# Nanobody recognition of a response regulator domain

The target, a response regulatory domain-containing protein from Hyphomicrobiales: MNSDQPQQPMKILLVDDDPAEHLLLRRTLDKVDGPPLELDYVADIASAVESVKAGGIDIVFLDNRLVPNNDFRETAPQLREAGFIGPIGIISSDISGSYFQEFPEFGVDFRIGKSEIDRTTISFIIAEYTRNQLSDNCAEDFS

The starting binder, a nanobody: DVQLQASGGGSVQAGGSLRLSCVASQNFSDSNAMGWYRQVPGSQRERVALIFKELEMYAGSVEGRFTISRDNAKNSIYLQMNNLKPEDSAVYYCRAYSDRDYWGQGTQVTVSS

Predicted starting complex, target first:
Amino acid sequence: MNSDQPQQPMKILLVDDDPAEHLLLRRTLDKVDGPPLELDYVADIASAVESVKAGGIDIVFLDNRLVPNNDFRETAPQLREAGFIGPIGIISSDISGSYFQEFPEFGVDFRIGKSEIDRTTISFIIAEYTRNQLSDNCAEDFS
Amino acid sequence: DVQLQASGGGSVQAGGSLRLSCVASQNFSDSNAMGWYRQVPGSQRERVALIFKELEMYAGSVEGRFTISRDNAKNSIYLQMNNLKPEDSAVYYCRAYSDRDYWGQGTQVTVSS
Repeated sequence: MNSDQPQQPMKILLVDDDPAEHLLLRRTLDKVDGPPLELDYVADIASAVESVKAGGIDIVFLDNRLVPNNDFRETAPQLREAGFIGPIGIISSDISGSYFQEFPEFGVDFRIGKSEIDRTTISFIIAEYTRNQLSDNCAEDFS
Repeated sequence: DVQLQASGGGSVQAGGSLRLSCVASQNFSDSNAMGWYRQVPGSQRERVALIFKELEMYAGSVEGRFTISRDNAKNSIYLQMNNLKPEDSAVYYCRAYSDRDYWGQGTQVTVSS
């Protein structure tokens, strides 16, 4: 039912130089139950920095390989330097590299393989990052 | 019901290491989320680390010092805690998530300076 406050959709920023990934994530987000999830998309880190400076972004999904950058160790700190304080997640086709274990040191909050991005995983991420706003009640079920 | 048993806590000097273990009474697979939370009296329970399939999450306060791992054959998760600081002192709880949340009873970690 409605509350006293307006429903506020969570806004996700996808940073990925492959526009097919934008379409795939949009389709996945459309399957997630609950309040609508807004998706913004940029193809490079410079545009992502401008987006987070503009405000209104709740979570960043950051592709690990963004030409010409090598990986998240070059890109994620730029978002923190721009003042972004929300969760940053690294998305990659292959997360087996040993350097992925370093992600918390670079201001990254989670990592996920592209094949793991589905309704259930996205719902889990959203629930984990919104629990403090609702209350200290028990976590919701996944289905 | 699922029962979770956390162990491995104790007292250690700052800079030391501990390894926490959590064993589930029923089979959990990679399709189930599991993780570690910690709580200092008077504060809310803080997420420390979670694992769900290939998804790993860590709190920023961990600063790369902790590593979560999973052994599905033993229905267990672990938290390797290195370079411990007094601020890491807390009761650490393991969590398993499936159709609902399950919490262990917790294990005390005390880091002295």

The site combines the target's strand from Phe110 to Gly113 with a helical face bearing Thr120, Thr121, Phe124, Ile125, Glu128 and Tyr129. Acidic loop residues Asp109, Glu116 and Asp118 lie at its margins, as do the helical Phe103 and Pro104. The nanobody, numbered sequentially along its chain, approaches mainly through CDR2.

All structures and effects described here come from computational prediction, and none has been confirmed by experiment. Each mutant is made from the running best and compared with it.

## Isoleucine in place of Lys53

This CDR2 mutation is expected to reduce affinity sharply. The binder's Lys53 lies against the target's Glu116 and forms a salt bridge with Asp118, whereas the mutant has no reliable modelled orientation. Isoleucine offers these carboxylates no countercharge, which probably accounts for the loss. The starting design remains the running best.

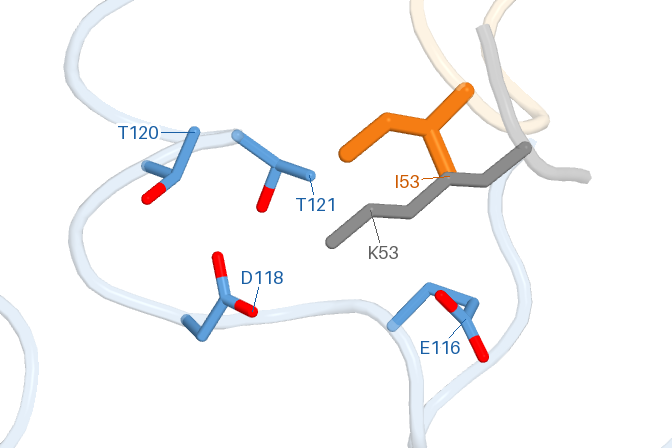
Isoleucine in place of Lys53 near the target's Glu116 and Asp118, with the old side chain gray, the new one orange and target residues blue. In every panel, a dashed line is a polar contact in that particular model; the text goes by what most predictions agree on, which may be fewer bonds.

## Threonine in place of Met57

The mutant is far less likely to bind, by the model, and is set aside. Met57 of CDR2 reaches across the target's Phe110, Phe124, Ile125, Glu128 and Tyr129; with threonine, the complex cannot be placed with confidence. A short, polar side chain seems poorly suited to spanning this largely hydrophobic surface.

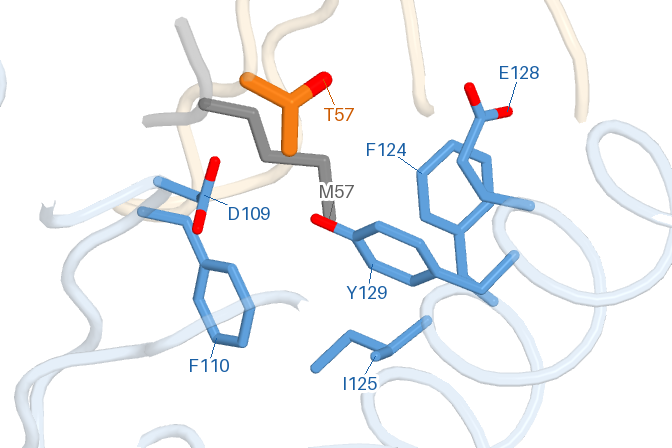
Threonine in place of Met57, with the target's Phe110, Phe124, Ile125, Glu128 and Tyr129.

## Glycine in place of Arg95

Predicted affinity decreases with this CDR3 mutation, so the arginine stays. Arg95 sits near the target's Arg131, an apparently unfavorable pairing, yet removing it leaves the binding mode uncertain. The contacts do not explain this result, though glycine may loosen the base of the loop.

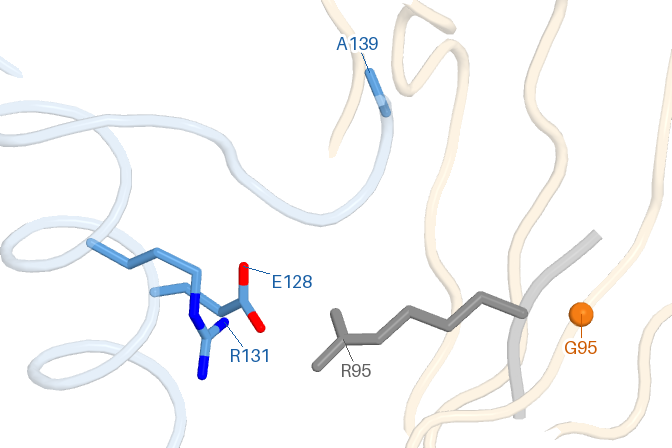
Glycine in place of Arg95, with the target's Glu128, Arg131 and Ala139.

## Proline in place of Ala33

This CDR1 mutation is predicted to stabilize the complex, and the mutant becomes the running best. Both alanine and proline rest on the target's Phe124, while the binder's Leu55 gains a contact with the target's Ile112. Proline's ring may supply more nonpolar surface or hold the neighboring backbone in a useful shape.

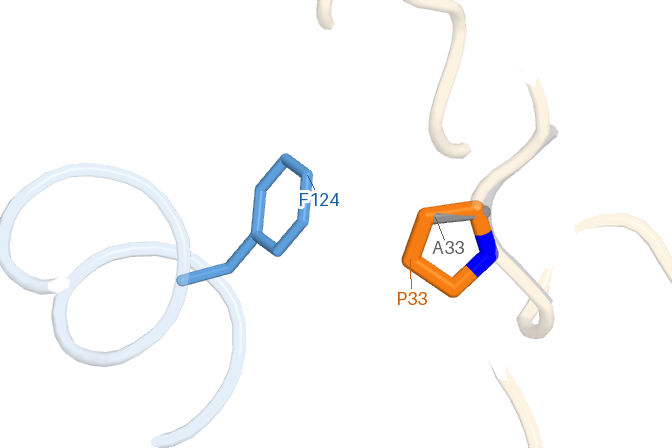
Proline in place of Ala33, beside the target's Phe124.

## Arginine in place of Lys53

Predicted affinity is essentially unchanged, and the mutation is not carried forward. Arginine preserves the contact with the target's Glu116 and the salt bridge to Asp118. It adds a hydrogen bond to the target's Thr121, while the binder's Leu55 loses touch with Ile112. Either long, positive side chain appears to serve here.

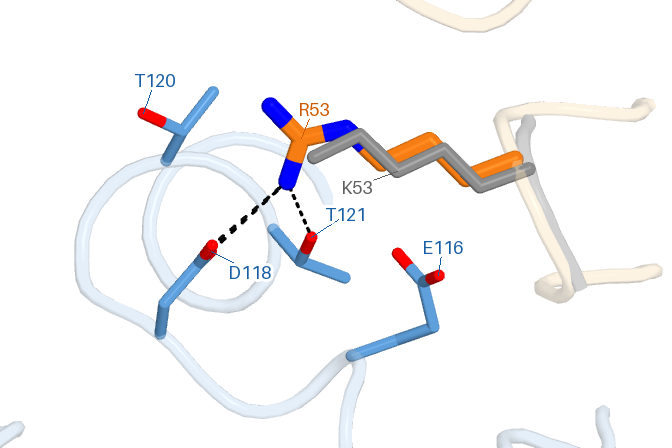
Arginine in place of Lys53, with the target's Glu116, Asp118, Thr120 and Thr121.

## Valine in place of Met57

Valine is predicted to destabilize the complex severely, and methionine is retained. No dependable structure replaces the one in which Met57 spans the target's surface from Phe110 to Tyr129. Valine is nonpolar but shares threonine's short, branched shape, so the two results suggest that hydrophobicity alone is insufficient and that reach or flexibility matters.

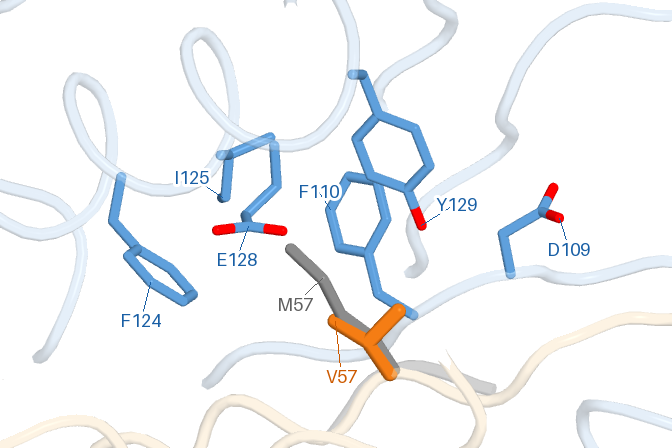
Valine in place of Met57, with the target's Phe110, Phe124, Ile125 and Tyr129.

## Serine in place of Glu54

This CDR2 mutation is expected to enhance affinity greatly, and it joins Pro33 in the running best. Glu54 lies against the target's Ile95 and Glu116, bringing two negative charges together. Serine removes that pairing and hydrogen bonds to the backbone of the target's Gly113, while both its side chain and its backbone bond to Glu116. The gain plausibly combines relief of repulsion with a close polar fit.

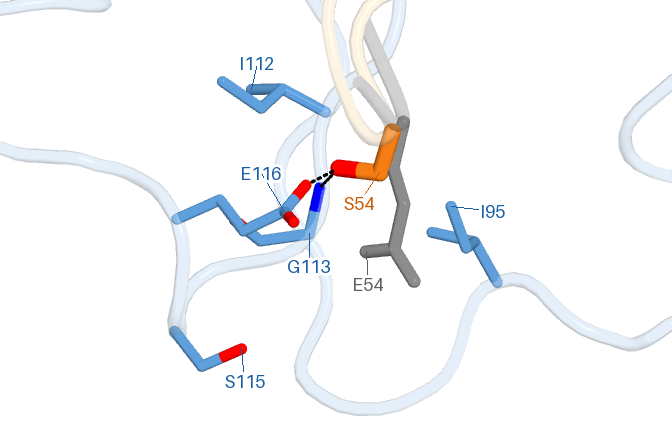
Serine in place of Glu54, with the target's Ile95, Gly113 and Glu116.

## Serine in place of Leu55

Predicted affinity decreases steeply, and the running best keeps its leucine. Leu55 of CDR2 nestles among the target's Phe110, Ile112, Phe124 and Ile125, where strand and helix meet. The mutant's position on the target is uncertain. A small hydroxyl-bearing side chain would probably leave this hydrophobic hollow unfilled.

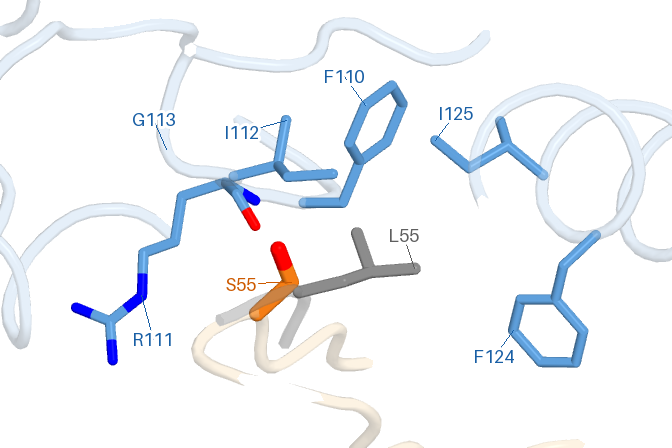
Serine in place of Leu55, laid onto the earlier design's pose, with the target's Phe110, Ile112, Phe124 and Ile125.

## Tyrosine in place of Phe52 and proline in place of Lys53

By the model, this double CDR2 mutant is much less likely to bind, and neither mutation is kept. Phe52 normally covers the target's Thr120, Thr121 and Phe124, and Lys53 pairs with Asp118, but the mutant yields no trustworthy arrangement. Tyrosine adds a hydroxyl that needs room, while proline removes a charge and constrains the backbone. Their effects cannot be separated.

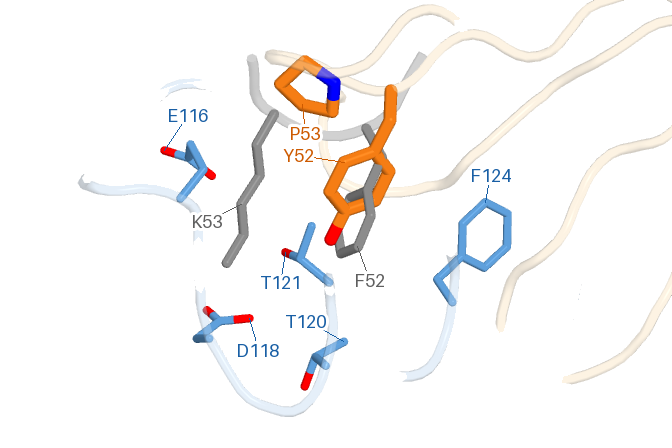
Tyrosine in place of Phe52 and proline in place of Lys53, with the target's Asp118, Thr120, Thr121 and Phe124.

## Glycine in place of Leu55 and histidine in place of Tyr97

Together these mutations are expected to reduce affinity drastically, and both are discarded. In the running best, Leu55 fills the hydrophobic hollow, while Tyr97 of CDR3 touches the target's Phe124 and hydrogen bonds to Glu128. The model finds no convincing fit for the mutant. Losing the leucine could suffice, given the serine result, but histidine's share is unknown.

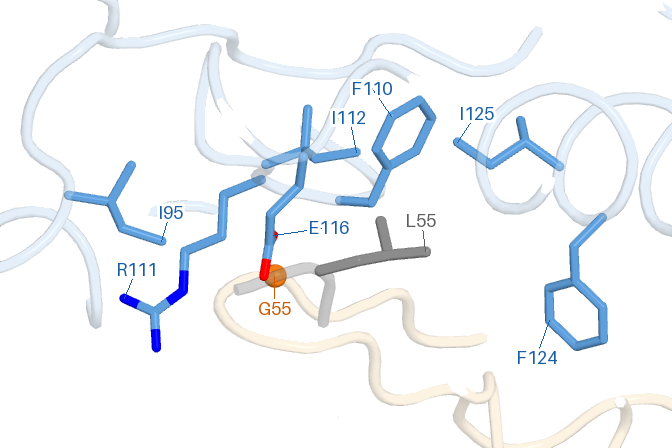
Glycine in place of Leu55, with the target's Phe110, Ile112, Phe124 and Ile125.

## Arginine in place of Lys53 and leucine in place of Glu56

Predicted affinity increases, and both CDR2 mutations enter the running best. Arg53 maintains the salt bridge with the target's Asp118. Leu56 gives up glutamate's salt bridge to the target's Arg111, but still lies against Phe103 and Arg111 and keeps the backbone hydrogen bond to the latter. The binder's Ser54 gains its own backbone bond to Arg111.

Leucine may suit the aromatic ring and the nonpolar stem of the target's arginine. The earlier neutral result for Arg53 points toward Leu56 as the source of the gain, although leucine is never tested alone.

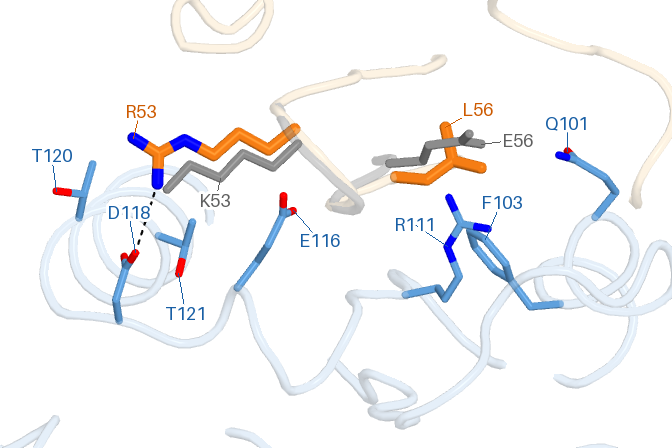
Arginine in place of Lys53 and leucine in place of Glu56, with the target's Phe103, Arg111, Glu116 and Asp118.

## Histidine in place of Tyr58

This CDR2 mutant is about as likely to bind as the running best, by the model, and tyrosine stays. Either ring rests on the target's Phe103 and Pro104, and the backbone hydrogen bond to Asp109 persists. The binder's Ser54 loses its backbone bond to the target's Arg111 at little apparent cost. A smaller aromatic ring seems adequate here.

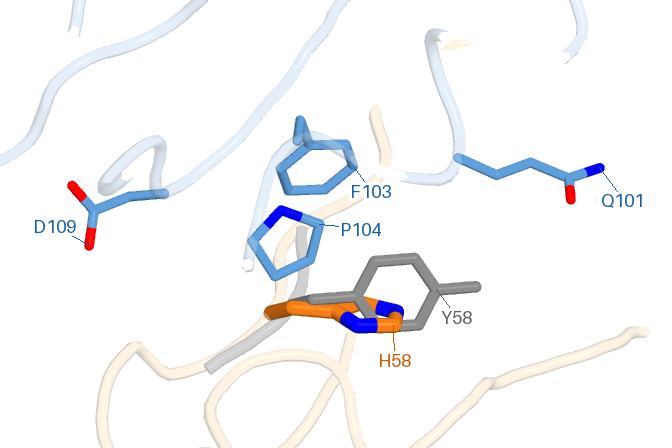
Histidine in place of Tyr58, with the target's Phe103, Pro104 and Asp109.

## Tyrosine in place of Arg53 and tryptophan in place of Leu55

The pair is predicted to destabilize the complex and is not adopted. Tyr53 touches the target's Glu116 and Thr121 but forfeits the salt bridge to Asp118. Trp55 loses the target's Ile112 and extends toward Glu128 and Tyr129, hydrogen bonding to the latter.

The nanobody shifts, making new contacts with the target's Phe124, Asn132 and Ala139. Hydrogen bonds from its framework Tyr37 and Arg47 to the target's Glu128 disappear, as does that from Ser54 to Arg111. Tryptophan may be too bulky for the original fit, but the lost charge could also be responsible.

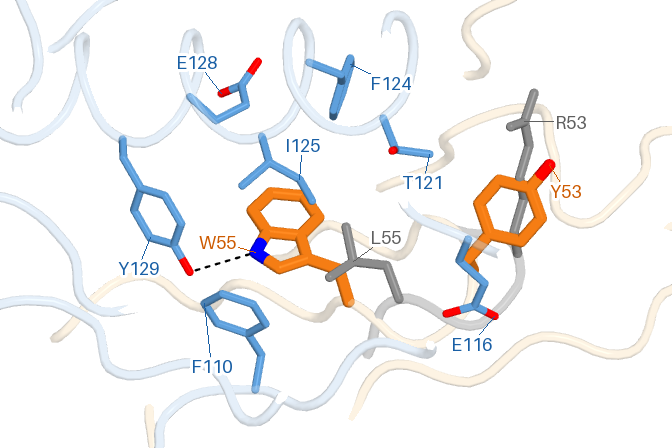
Tyrosine in place of Arg53 and tryptophan in place of Leu55, with the target's Phe110, Glu116, Thr121, Glu128 and Tyr129.

## Glutamine in place of Arg95

Glutamine is expected to reduce affinity, so the running best stands. In this design Arg95 forms a salt bridge with the target's Glu128, whereas glutamine makes no persistent contact. The binder's Tyr37 also loses its hydrogen bond to Glu128, although Met57 gains contact with the target's Phe124. Arginine may help organize the polar groups around Glu128, but that bridge is not seen in the starting design and need not explain the glycine result.

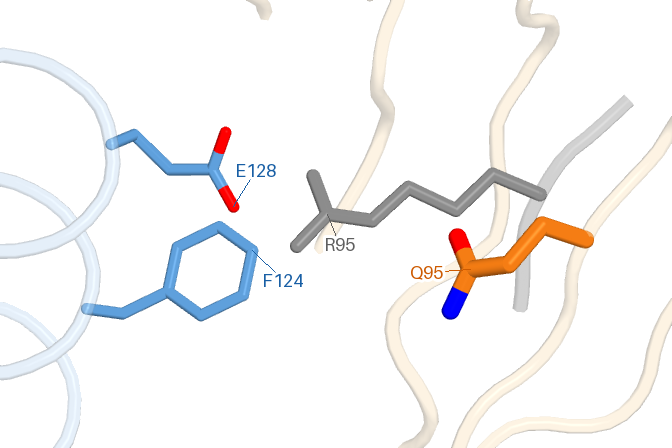
Glutamine in place of Arg95, with the target's Phe124 and Glu128.

## Glutamate in place of Pro33

Predicted affinity decreases markedly, and proline is retained. Glutamate still touches the target's Phe124, but the binder's Tyr37 and Arg47 lose hydrogen bonds to Glu128 and its backbone, respectively. A carboxylate is probably a poor partner for an aromatic surface that accepts alanine and proline, particularly on an acidic target.

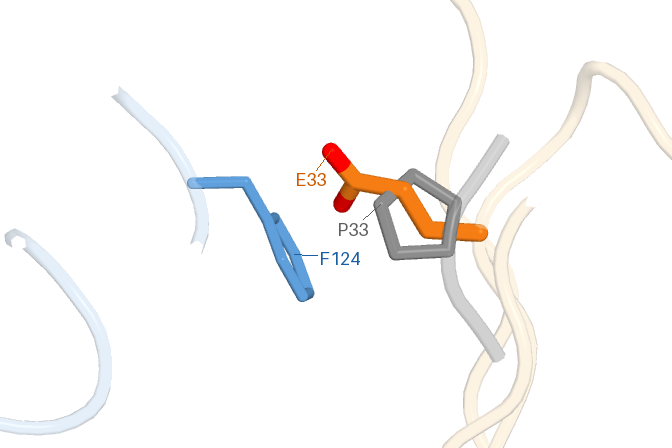
Glutamate in place of Pro33, beside the target's Phe124.

## Proline in place of Phe52 and leucine in place of Ser54

This combination is predicted to destabilize the complex greatly and is dropped. Phe52 covers the target's helix at Thr120, Thr121 and Phe124, and Ser54 bonds to Arg111, Gly113 and Glu116; the mutant has no well-defined placement. One mutation removes an aromatic ring and the other a hydroxyl, so either or both could cause the loss.

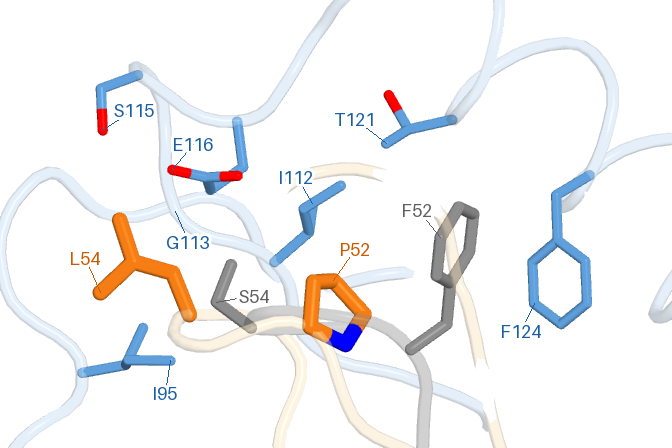
Proline in place of Phe52 and leucine in place of Ser54, with the target's Gly113, Glu116, Thr121 and Phe124.

## Proline in place of Ser54

With proline here, the nanobody is far less likely to bind, by the model, and serine is kept. Pro54 merely rests against the target's Glu116, and the position's hydrogen bonds to Arg111, Gly113 and Glu116 all vanish. Proline has neither a hydroxyl nor a backbone NH, which supports the inference that serine contributes through hydrogen bonding as well as by being uncharged.

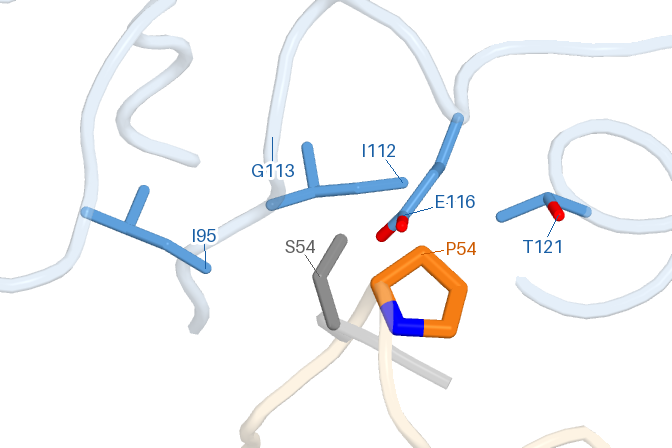
Proline in place of Ser54, with the target's Ile112, Gly113 and Glu116.

## The final design and the target's preferences

The best design overall carries Pro33, Arg53, Ser54 and Leu56. Its interface is modelled with confidence, and its predicted affinity is far higher than that of the starting nanobody.

Its sequence: DVQLQASGGGSVQAGGSLRLSCVASQNFSDSNPMGWYRQVPGSQRERVALIFRSLLMYAGSVEGRFTISRDNAKNSIYLQMNNLKPEDSAVYYCRAYSDRDYWGQGTQVTVSS

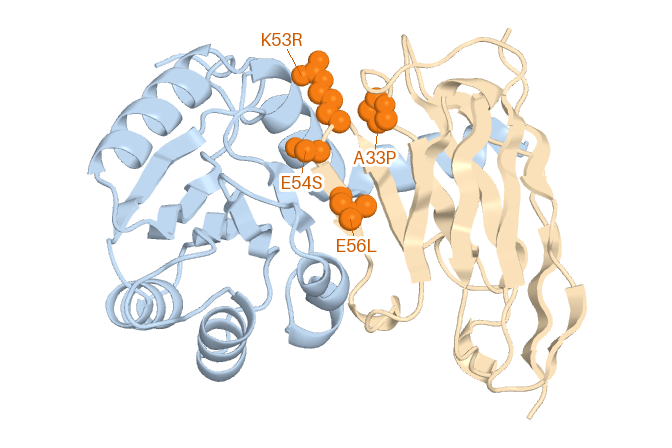
The whole final complex, with the target pale blue, the binder pale orange and side chains that differ from the start as orange spheres.

The predictions favor a hydrophobic center on the binder, with Leu55 between the target's strand and helix and a long, flexible Met57 beside it. Phe52 and a compact, nonpolar residue at 33, preferably proline, cover the target's Phe124, though Phe52 is only ever changed alongside another residue. Along the target's strand, the binder's positions 56 and 58 supply backbone hydrogen bonds, with leucine accepted at 56 and tyrosine or histidine at 58.

Around this center, the predictions favor partners for the target's acids: lysine or arginine at binder position 53 for Asp118, a small hydrogen-bonding serine at 54 for Glu116, and Arg95 with framework Tyr37 and Arg47 for Glu128. They argue against glutamate at 33 or 54, proline at 54, a small side chain at 55, short branched residues at 57, and loss of the positive charge at 53 or 95.